Interviewer: The starting design is an antibody Fv against a Cupin 2 conserved barrel domain-containing protein from the Terrabacteria group.

Target: MKLYEQHLFDGIGYQKLFHYNAWRVAILNYIDELDCDNITHFQAHLNTDEAFVLLEGEAIIFFLNEDQSIEAVSLQKNVVLNVKKGVYHNHTLSKDAKLLIIENEDTCDENSPHYELSLEQRAFIIKHKVG

Starting design: VH: EVQLVQSGAEVKKPGSSVKVSCKASGGDFSYQVISWVRQAPGQGLEWMGAILALLGITNYAQKFQGRVTITADESTSTAYMELSSLRSEDTAVYYCARLGTPDVKDDYWGQGTLVTVSS VL: NFMLTQPHSVSESPGKTVTISCTRSSGNMGYFDIQWYQQRPGSAPTTVIYENTKRPSGVPDRFSGSIDSSSNSASLTISGLKTEDEADYYCQSHDISGDTWIFGGGTKLTVL

Structure prediction before any mutation:
């Protein structure tokens, strides 16, 4: 009988660590797709909120407003930011960033539609380099 | 006080190409989206395409796909529009512009470049 | 994939108010971001309204923009009409789905 598990992830990008019933815990580290120059779309999760905690480095979360404008929110270290279900978002990370992510375990591409960014929306995002 | 200054008028023969320049001054050219819009004599405004200067990424109107090429040179803060396989109906004034520009005092349209296509 | 429809012409006397409409042909109820351009004969267009209702610096406050989302339309209103307002006016919007820009057909304003 095991009493607990310990999880560490120092690799590139997203890694699920474990799940329990409906929810899962993951670590997100830098990967080139999260450089602001490389962000081409946002994603919304139709079946889950998504909680983010910045553990190390710097990160910005971008939100698509109803009027098609983009709101940029800098994460504060150790503060929980909860993205509501159905909200189109993406994020840019500094190369040393590490985020903790909690969301429903059944989150997948089929329940997470994309929103392709216009040139003007990309022009706004590329101004927000971190790190 | 961003200004867009375009190259001069041109007379071209059918089947040839034209390349119009648009030099930006007084702004952050790299973070701008520059559009190209044309206006045939007595007609309305017609959007042709745009470029995000820093990344060189373009988007073209379907009507011009395959004939138009838009480029940008960051070192000179200049955008270019090249239209190939010219026909007489391509006779128009061609404008460069920043469209849908939110937070600046002045709008940005170039002065226009007349391109005449005739045999 | 939408069109912007404007009246071909409007006319009104100096000192009066004119409204130029811009109706979007299709799309779901929601936000759209409308620009209005003024073009005098022989000149490049200039912006008089951006982001539906905002005026660039130097545009008099007698120019105003409005949106009616229930009718999928926008309006440019010019009060205190002056002879120098005689020009062509174009509405313009961004088609997000294809990342293209759509102009209305233009409205000739005559000040009599």
């Amino acid at each position: 009988m095991k009493l607990y598990e310990q999880h560490l992830f120092d690799g590139i990008g997203y890694q699920k660590l474990f799940h329990y019933n409906a929810w899962r815990v993951a670590i997100l580290n830098y990967i080139d797709e999260l450089d602001c120059d490389n962000i081409t779309h946002f994603q919304a999760h139709l079946n889950t909120d998504e909680a983010f905690v910045l553990l190390e480095g710097e990160a910005i979360i971008f939100f698509l407003n109803e009027d098609q404008s983009i709101e940029a929110v800098s994460l504060q270290k150790n503060v929980v930011l909860n993205v509501k279900k159905g909200v189109y978002h993406n994020h840019t990370l500094s190369k040393d960033a590490k985020l903790l992510i909690i969301e429903n375990e059944d989150t997948c591409d089929e329940n997470s539609p994309h929103y392709e960014l216009s040139l003007e929306q990309r022009a706004f995002i590329i101004k927000h380099k971190v790190g | 006080e961003v200004q867009l200054v375009q190259s001069g008028a041109e007379v071209k023969k059918p089947g040839s190409s034209v390349k119009v320049s648009c030099k930006a001054s007084g702004g952050d050219f790299s973070y701008q989206v520059i559009s190209w819009v044309r206006q045939a004599p007595g007609q309305g405004l017609e959007w042709m395409g745009a470029i995000l200067a820093l990344l060189g990424i373009t988007n073209y109107a379907q009507k011009f796909q395959g004939r138009v090429t838009i480029t940008a040179d960051e070192s000179t803060s200049t955008a270019y529009m090249e239209l190939s396989s010219l026909r007489s109906e391509d006779t128009a004034v061609y404008y460069c512009a920043r469209l849908g520009t939110p937070d600046v005092k002045d709008d940005y349209w170039g002065q226009g470049t007349l391109v005449t296509v005739s045999s | 994939n939408f069109m912007l429809t404007q009246p071909h012409s409007v006319s009104e006397s100096p000192g009066k108010t004119v409204t130029i409409s811009c109706t979007r042909s299709s799309g779901n109820m929601g936000y759209f971001d409308i620009q209005w351009y003024q073009q005098r004969p022989g000149s490049a267009p200039t912006t008089v309204i951006y982001e539906n209702t905002k005026r660039p610096s130097g545009v008099p406050d007698r120019f105003s923009g409005s949106i009616d989302s229930s009718s999928n339309s926008a309006s440019l209103t010019i009060s205190g009409l002056k002879t120098e307002d005689e020009a062509d006016y174009y509405c313009q919007s961004h088609d997000i789905s294809g990342d293209t820009w759509i102009f209305g057909g233009g409205t000739k304003l005559t000040v009599l």

How does it sit?

Designer: Every structure and binding effect here is a computed judgment, not a measurement. HC and LC mark the antibody's heavy and light chains, each numbered sequentially. HC Y31, V33, L52, L54, L55 and I57 cover a target helix spanning L119 to K127. LC Y31 meets target D67, LC I96 meets target Q68 and Y115, and LC W101 meets target E120. LC D99 hydrogen-bonds to target L119's backbone.

Interviewer: With HC N59->D and LC Y31->I, does it hold on differently?

Designer: Its predicted hold is far weaker, with no reliable placement. Originally, HC N59 grazes target L119 and LC Y31 rests against target D67. Putting charge beside leucine or losing the ring could be responsible.

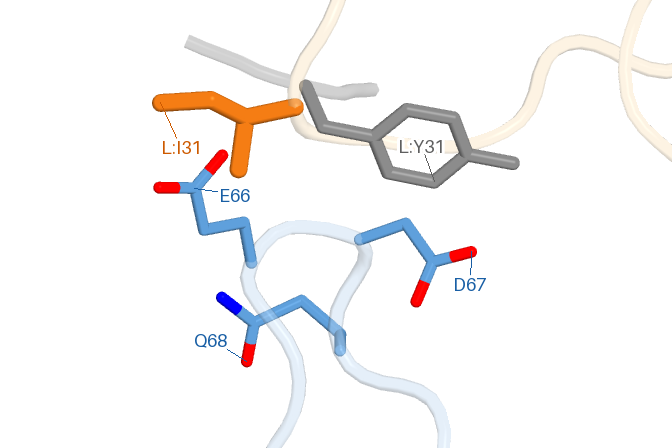
LC Y31->I near target E66, D67 and Q68, with the old side chain gray, the new orange and the target blue. The close-ups each come from a single predicted structure, whose polar contacts are dashed; a bond that most other predictions lack is treated as absent in the text.

Interviewer: Will LC I96->S engage the target more strongly?

Designer: No, far less strongly in the prediction. Isoleucine lies against target Q68 and Y115, and small, polar serine probably cannot replace that surface. No convincing pose emerges.

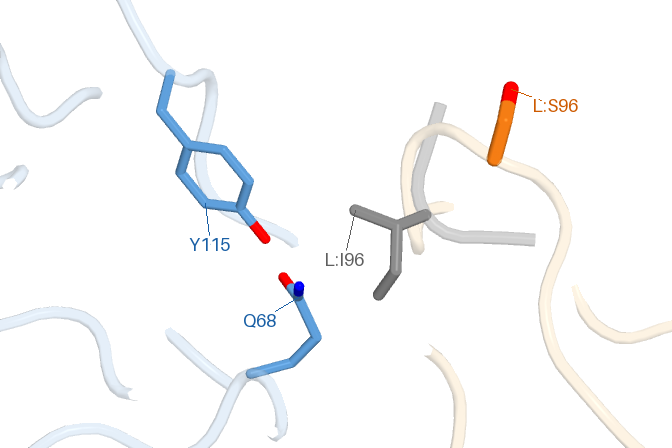
LC I96->S beside target Q68 and Y115.

Interviewer: Rate HC L52->Y with HC L54->E: helps, hurts or neutral?

Designer: Hurts predicted binding badly. Both leucines touch target I126, and HC L52 also reaches target R122 and A123. Bulk or negative charge may disrupt this patch, but the candidate's placement is too uncertain to tell.

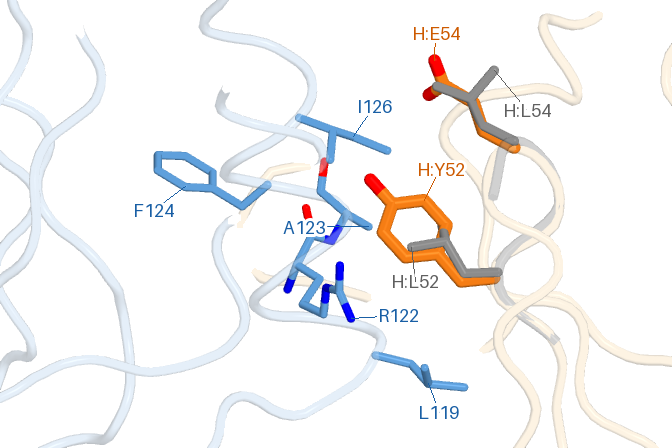
HC L52->Y and L54->E near target R122, A123 and I126.

Interviewer: Does swapping in HC V33->L change the hold?

Designer: Yes, the modelled hold drops sharply. Valine fits against target L119 and E120, whereas leucine yields no dependable pose. That suggests little room for a longer side chain.

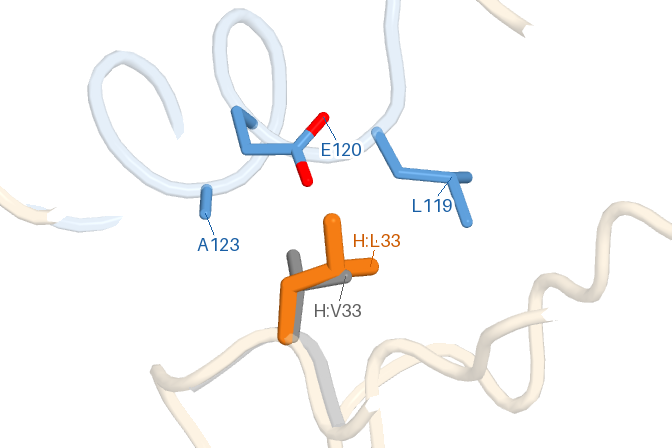
HC V33->L beside target L119, E120 and A123.

Interviewer: Will HC Y31->V with HC L99->N strengthen engagement?

Designer: No, it is predicted to be far weaker, with no settled placement. The tyrosine covers target I126 and K127, while the leucine only brushes target E120. Losing the ring is a plausible cause, though neither substitution is isolated.

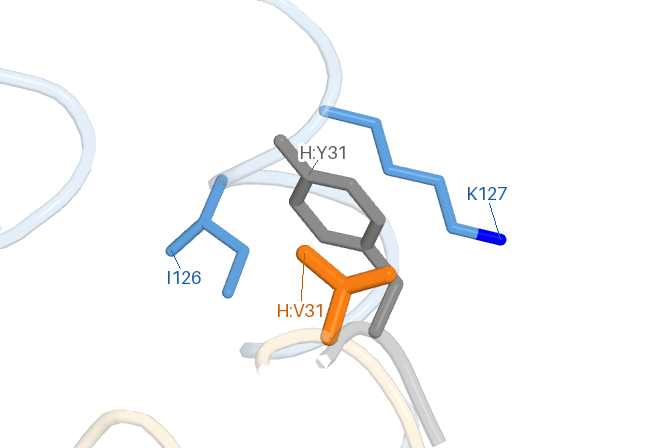
HC Y31->V beside target I126 and K127.

Interviewer: How does HC D103->N rate?

Designer: It helps predicted binding and is carried forward. Aspartate has no stable partner, but asparagine sits against target S69 and F124 and hydrogen-bonds to target I70's backbone. A neutral amide can donate a hydrogen bond and is probably easier to bury. HC T101 also gains target E120 and HC P102 gains target Q68 and S69, while LC Y31 leaves target D67.

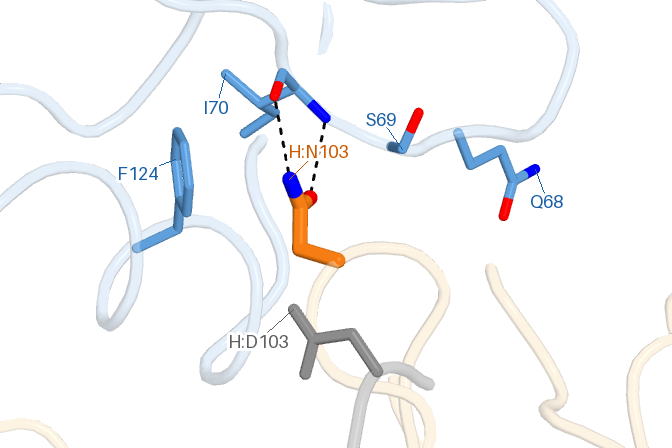
HC D103->N among target Q68, S69, I70 and F124.

Interviewer: If we add HC S30->K and HC L52->Y, does the grip change?

Designer: The predicted grip falls far below the best design so far. The serine only skims target I126, while the leucine nestles against the helix. Both candidates with this tyrosine lack a trustworthy pose, which casts suspicion on its bulk, although it never appears alone.

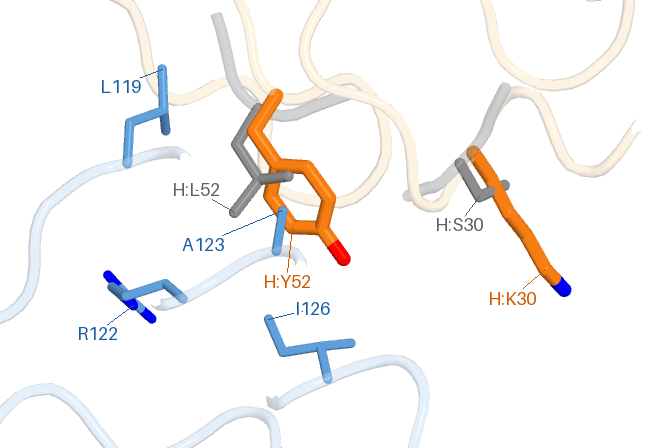
HC L52->Y and S30->K near target L119, R122, A123 and I126.

Interviewer: Will HC G100->P with LC Y31->N engage more strongly?

Designer: Yes, more strongly as modelled, and both stay. Neither position touches the target steadily before or after, though LC F32 gains target D67. Proline may stiffen the HC loop, but the contacts don't establish a cause.

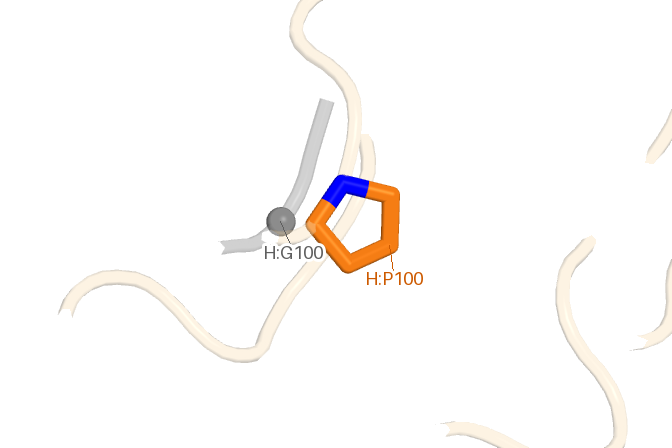
HC G100->P, with no target residue close enough to draw.

Interviewer: HC L52->I with HC I57->V: helpful, harmful or neutral?

Designer: Neutral for predicted binding, so neither is kept. HC position 52 trades target R122, A123 and I126 for L119, while HC position 57 keeps target L119 and loses R122. Modest aliphatic exchanges seem tolerated here.

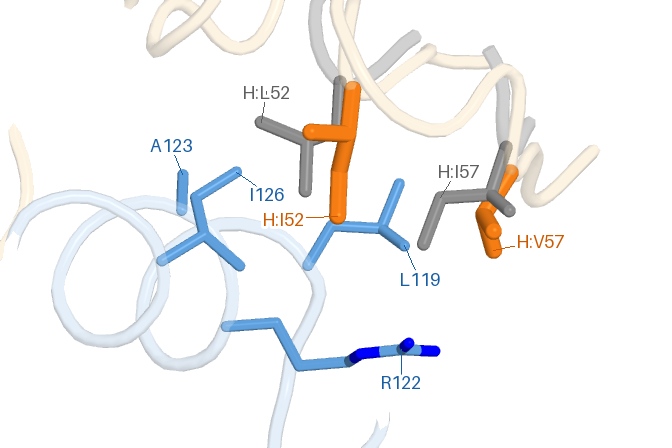
HC L52->I and I57->V near target L119, R122, A123 and I126.

Interviewer: Does it hold differently with LC I96->S and LC W101->T?

Designer: Yes, it is expected to lose hold. The isoleucine's contact with target Q68 disappears, as does the tryptophan's now faint touch on target E120. Contacts elsewhere with target D67, S118 and R122 go too, suggesting these larger side chains support the wider interface.

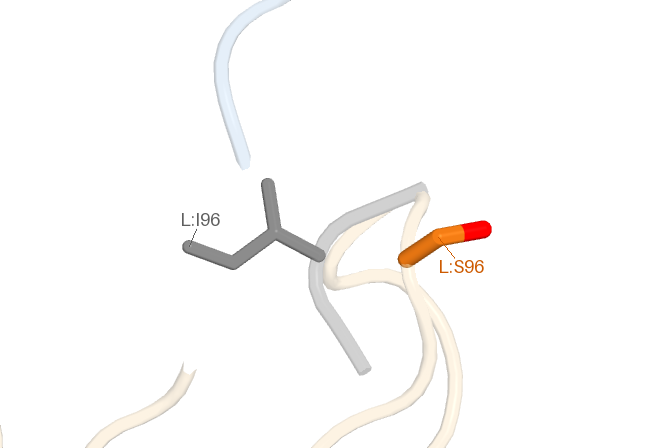
LC I96->S, with no target residue within drawing range.

Interviewer: Will LC W101->T alone engage more strongly?

Designer: No, the prediction is weaker than for the best design so far. Threonine misses target E120, HC I57 loses target R122, and LC F32 loses target D67. Tryptophan may brace neighbouring loops despite its marginal direct contact.

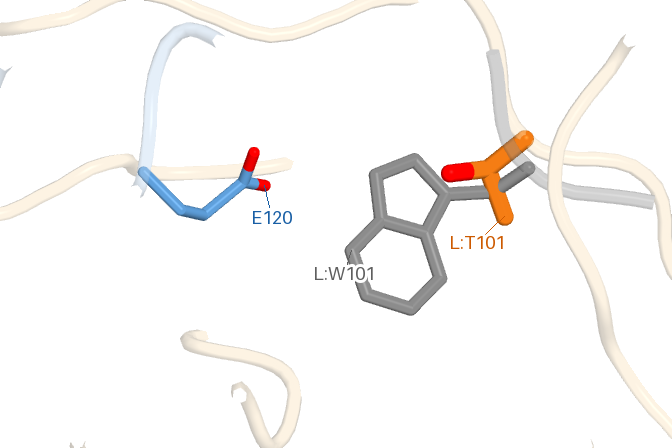
LC W101->T near target E120.

Interviewer: How would you rate HC L52->W with HC P102->F?

Designer: It hurts greatly in the prediction. Tryptophan leaves target R122 and I126 for L119 and a hydrogen bond to E120. Phenylalanine loses target Q68 but adds I70, E120, Q121 and F124. However, the antibody shifts, and HC Y31, V33 and L55 lose target I126, L119 and D37, respectively. The rings apparently gain contacts at the expense of the overall fit.

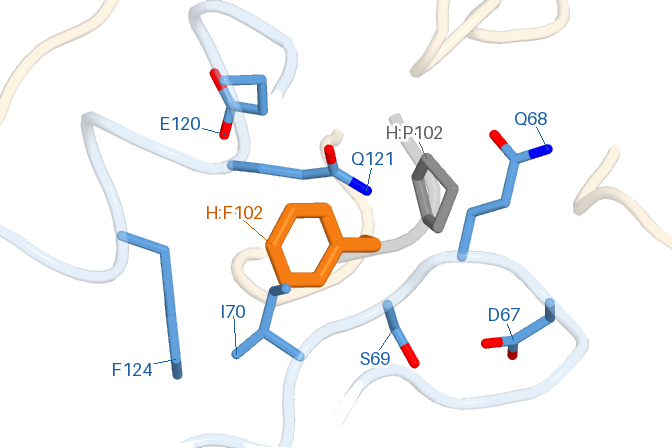
HC P102->F near target S69, I70, E120, Q121 and F124.

Interviewer: Do HC Y31->W and HC V33->F alter the hold?

Designer: Yes, the computed hold is far poorer. Tryptophan keeps target K127 but loses I126, and phenylalanine keeps target E120 but loses L119. The pose moves, adding hydrogen bonds to target E120 while pulling HC L52 off target R122 and I126. Crowding would fit the earlier result at HC V33.

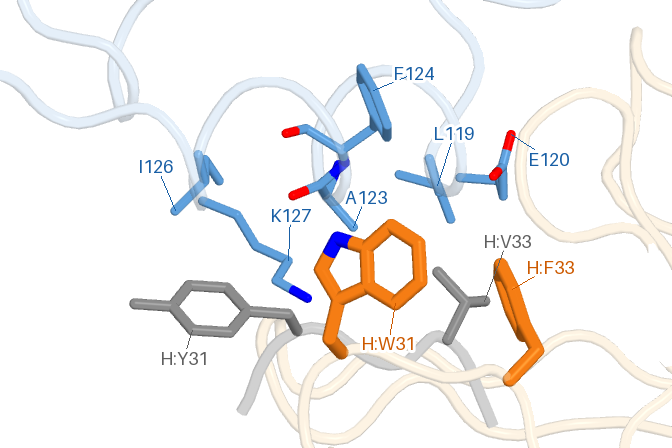
HC Y31->W and V33->F near target L119, E120, I126 and K127.

Interviewer: Will HC L54->K with HC N59->L make engagement stronger?

Designer: Yes, predicted engagement improves, and both carry forward. Lysine retains target I126, presumably through its hydrocarbon stem, and its charge may suit nearby target D37. Leucine gives target L119 a nonpolar partner in place of an amide. Either could account for the gain. Elsewhere, HC L52 gains target L119, HC N103 adds packing against target I70, and LC H94 reaches target E120, while some contacts with target R122 and D67 lapse.

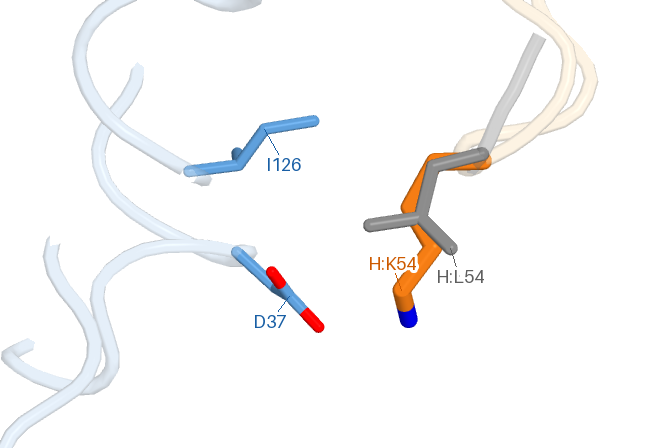
HC L54->K beside target D37 and I126.

Interviewer: Does HC T101->Q with LC D33->R help, hurt or do neither?

Designer: It hurts predicted binding. Glutamine touches target E120 as threonine does. Arginine, unlike the unengaged aspartate, meets target Q68 and hydrogen-bonds to target D67's backbone. HC P102 gains target E120 as LC H94 loses it. These contacts don't readily explain the decline.

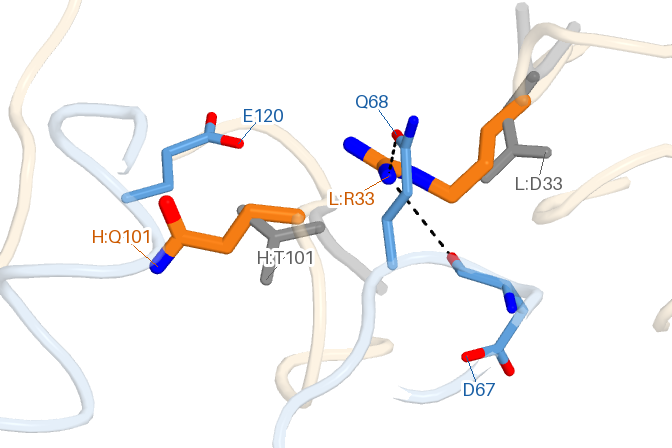
LC D33->R and HC T101->Q near target D67, Q68 and E120.

Interviewer: Which design comes out best overall?

Designer: The one carrying HC L54->K, N59->L, G100->P and D103->N, plus LC Y31->N. Its predicted binding is far better than at the start, and its interface is confidently modelled.

Final design: VH: EVQLVQSGAEVKKPGSSVKVSCKASGGDFSYQVISWVRQAPGQGLEWMGAILAKLGITLYAQKFQGRVTITADESTSTAYMELSSLRSEDTAVYYCARLPTPNVKDDYWGQGTLVTVSS VL: NFMLTQPHSVSESPGKTVTISCTRSSGNMGNFDIQWYQQRPGSAPTTVIYENTKRPSGVPDRFSGSIDSSSNSASLTISGLKTEDEADYYCQSHDISGDTWIFGGGTKLTVL

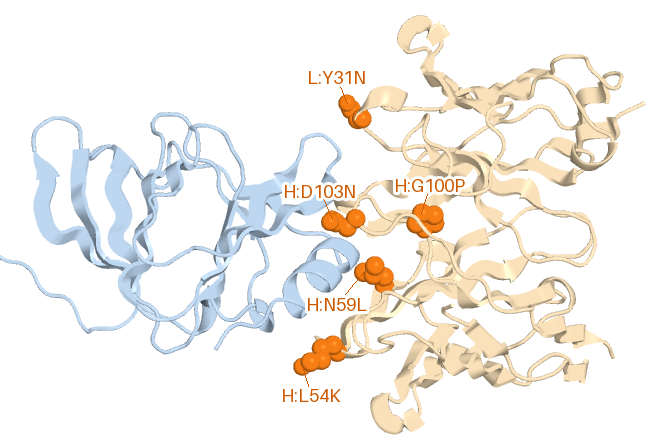
The final complex, with the target pale blue, the antibody pale orange and substituted side chains as orange spheres.

Interviewer: What does this target want from a binder?

Designer: The predictions favor a snug, largely nonpolar surface over target L119, A123 and I126. That means tyrosine at HC 31, compact valine at HC 33, and aliphatic side chains at HC 52, 55 and 57. HC K54 and L59 are favored as a pair, as are HC P100 and LC N31.

The clearest single gain is a neutral amide at HC 103, reaching target I70's backbone. The predictions also favor keeping LC I96 against target Q68 and the large ring of LC W101. They disfavor shrinking those two, enlarging HC V33, and combinations that put an aromatic ring at HC 52. Extra contacts are not expected to pay if they unseat the antibody from the helix.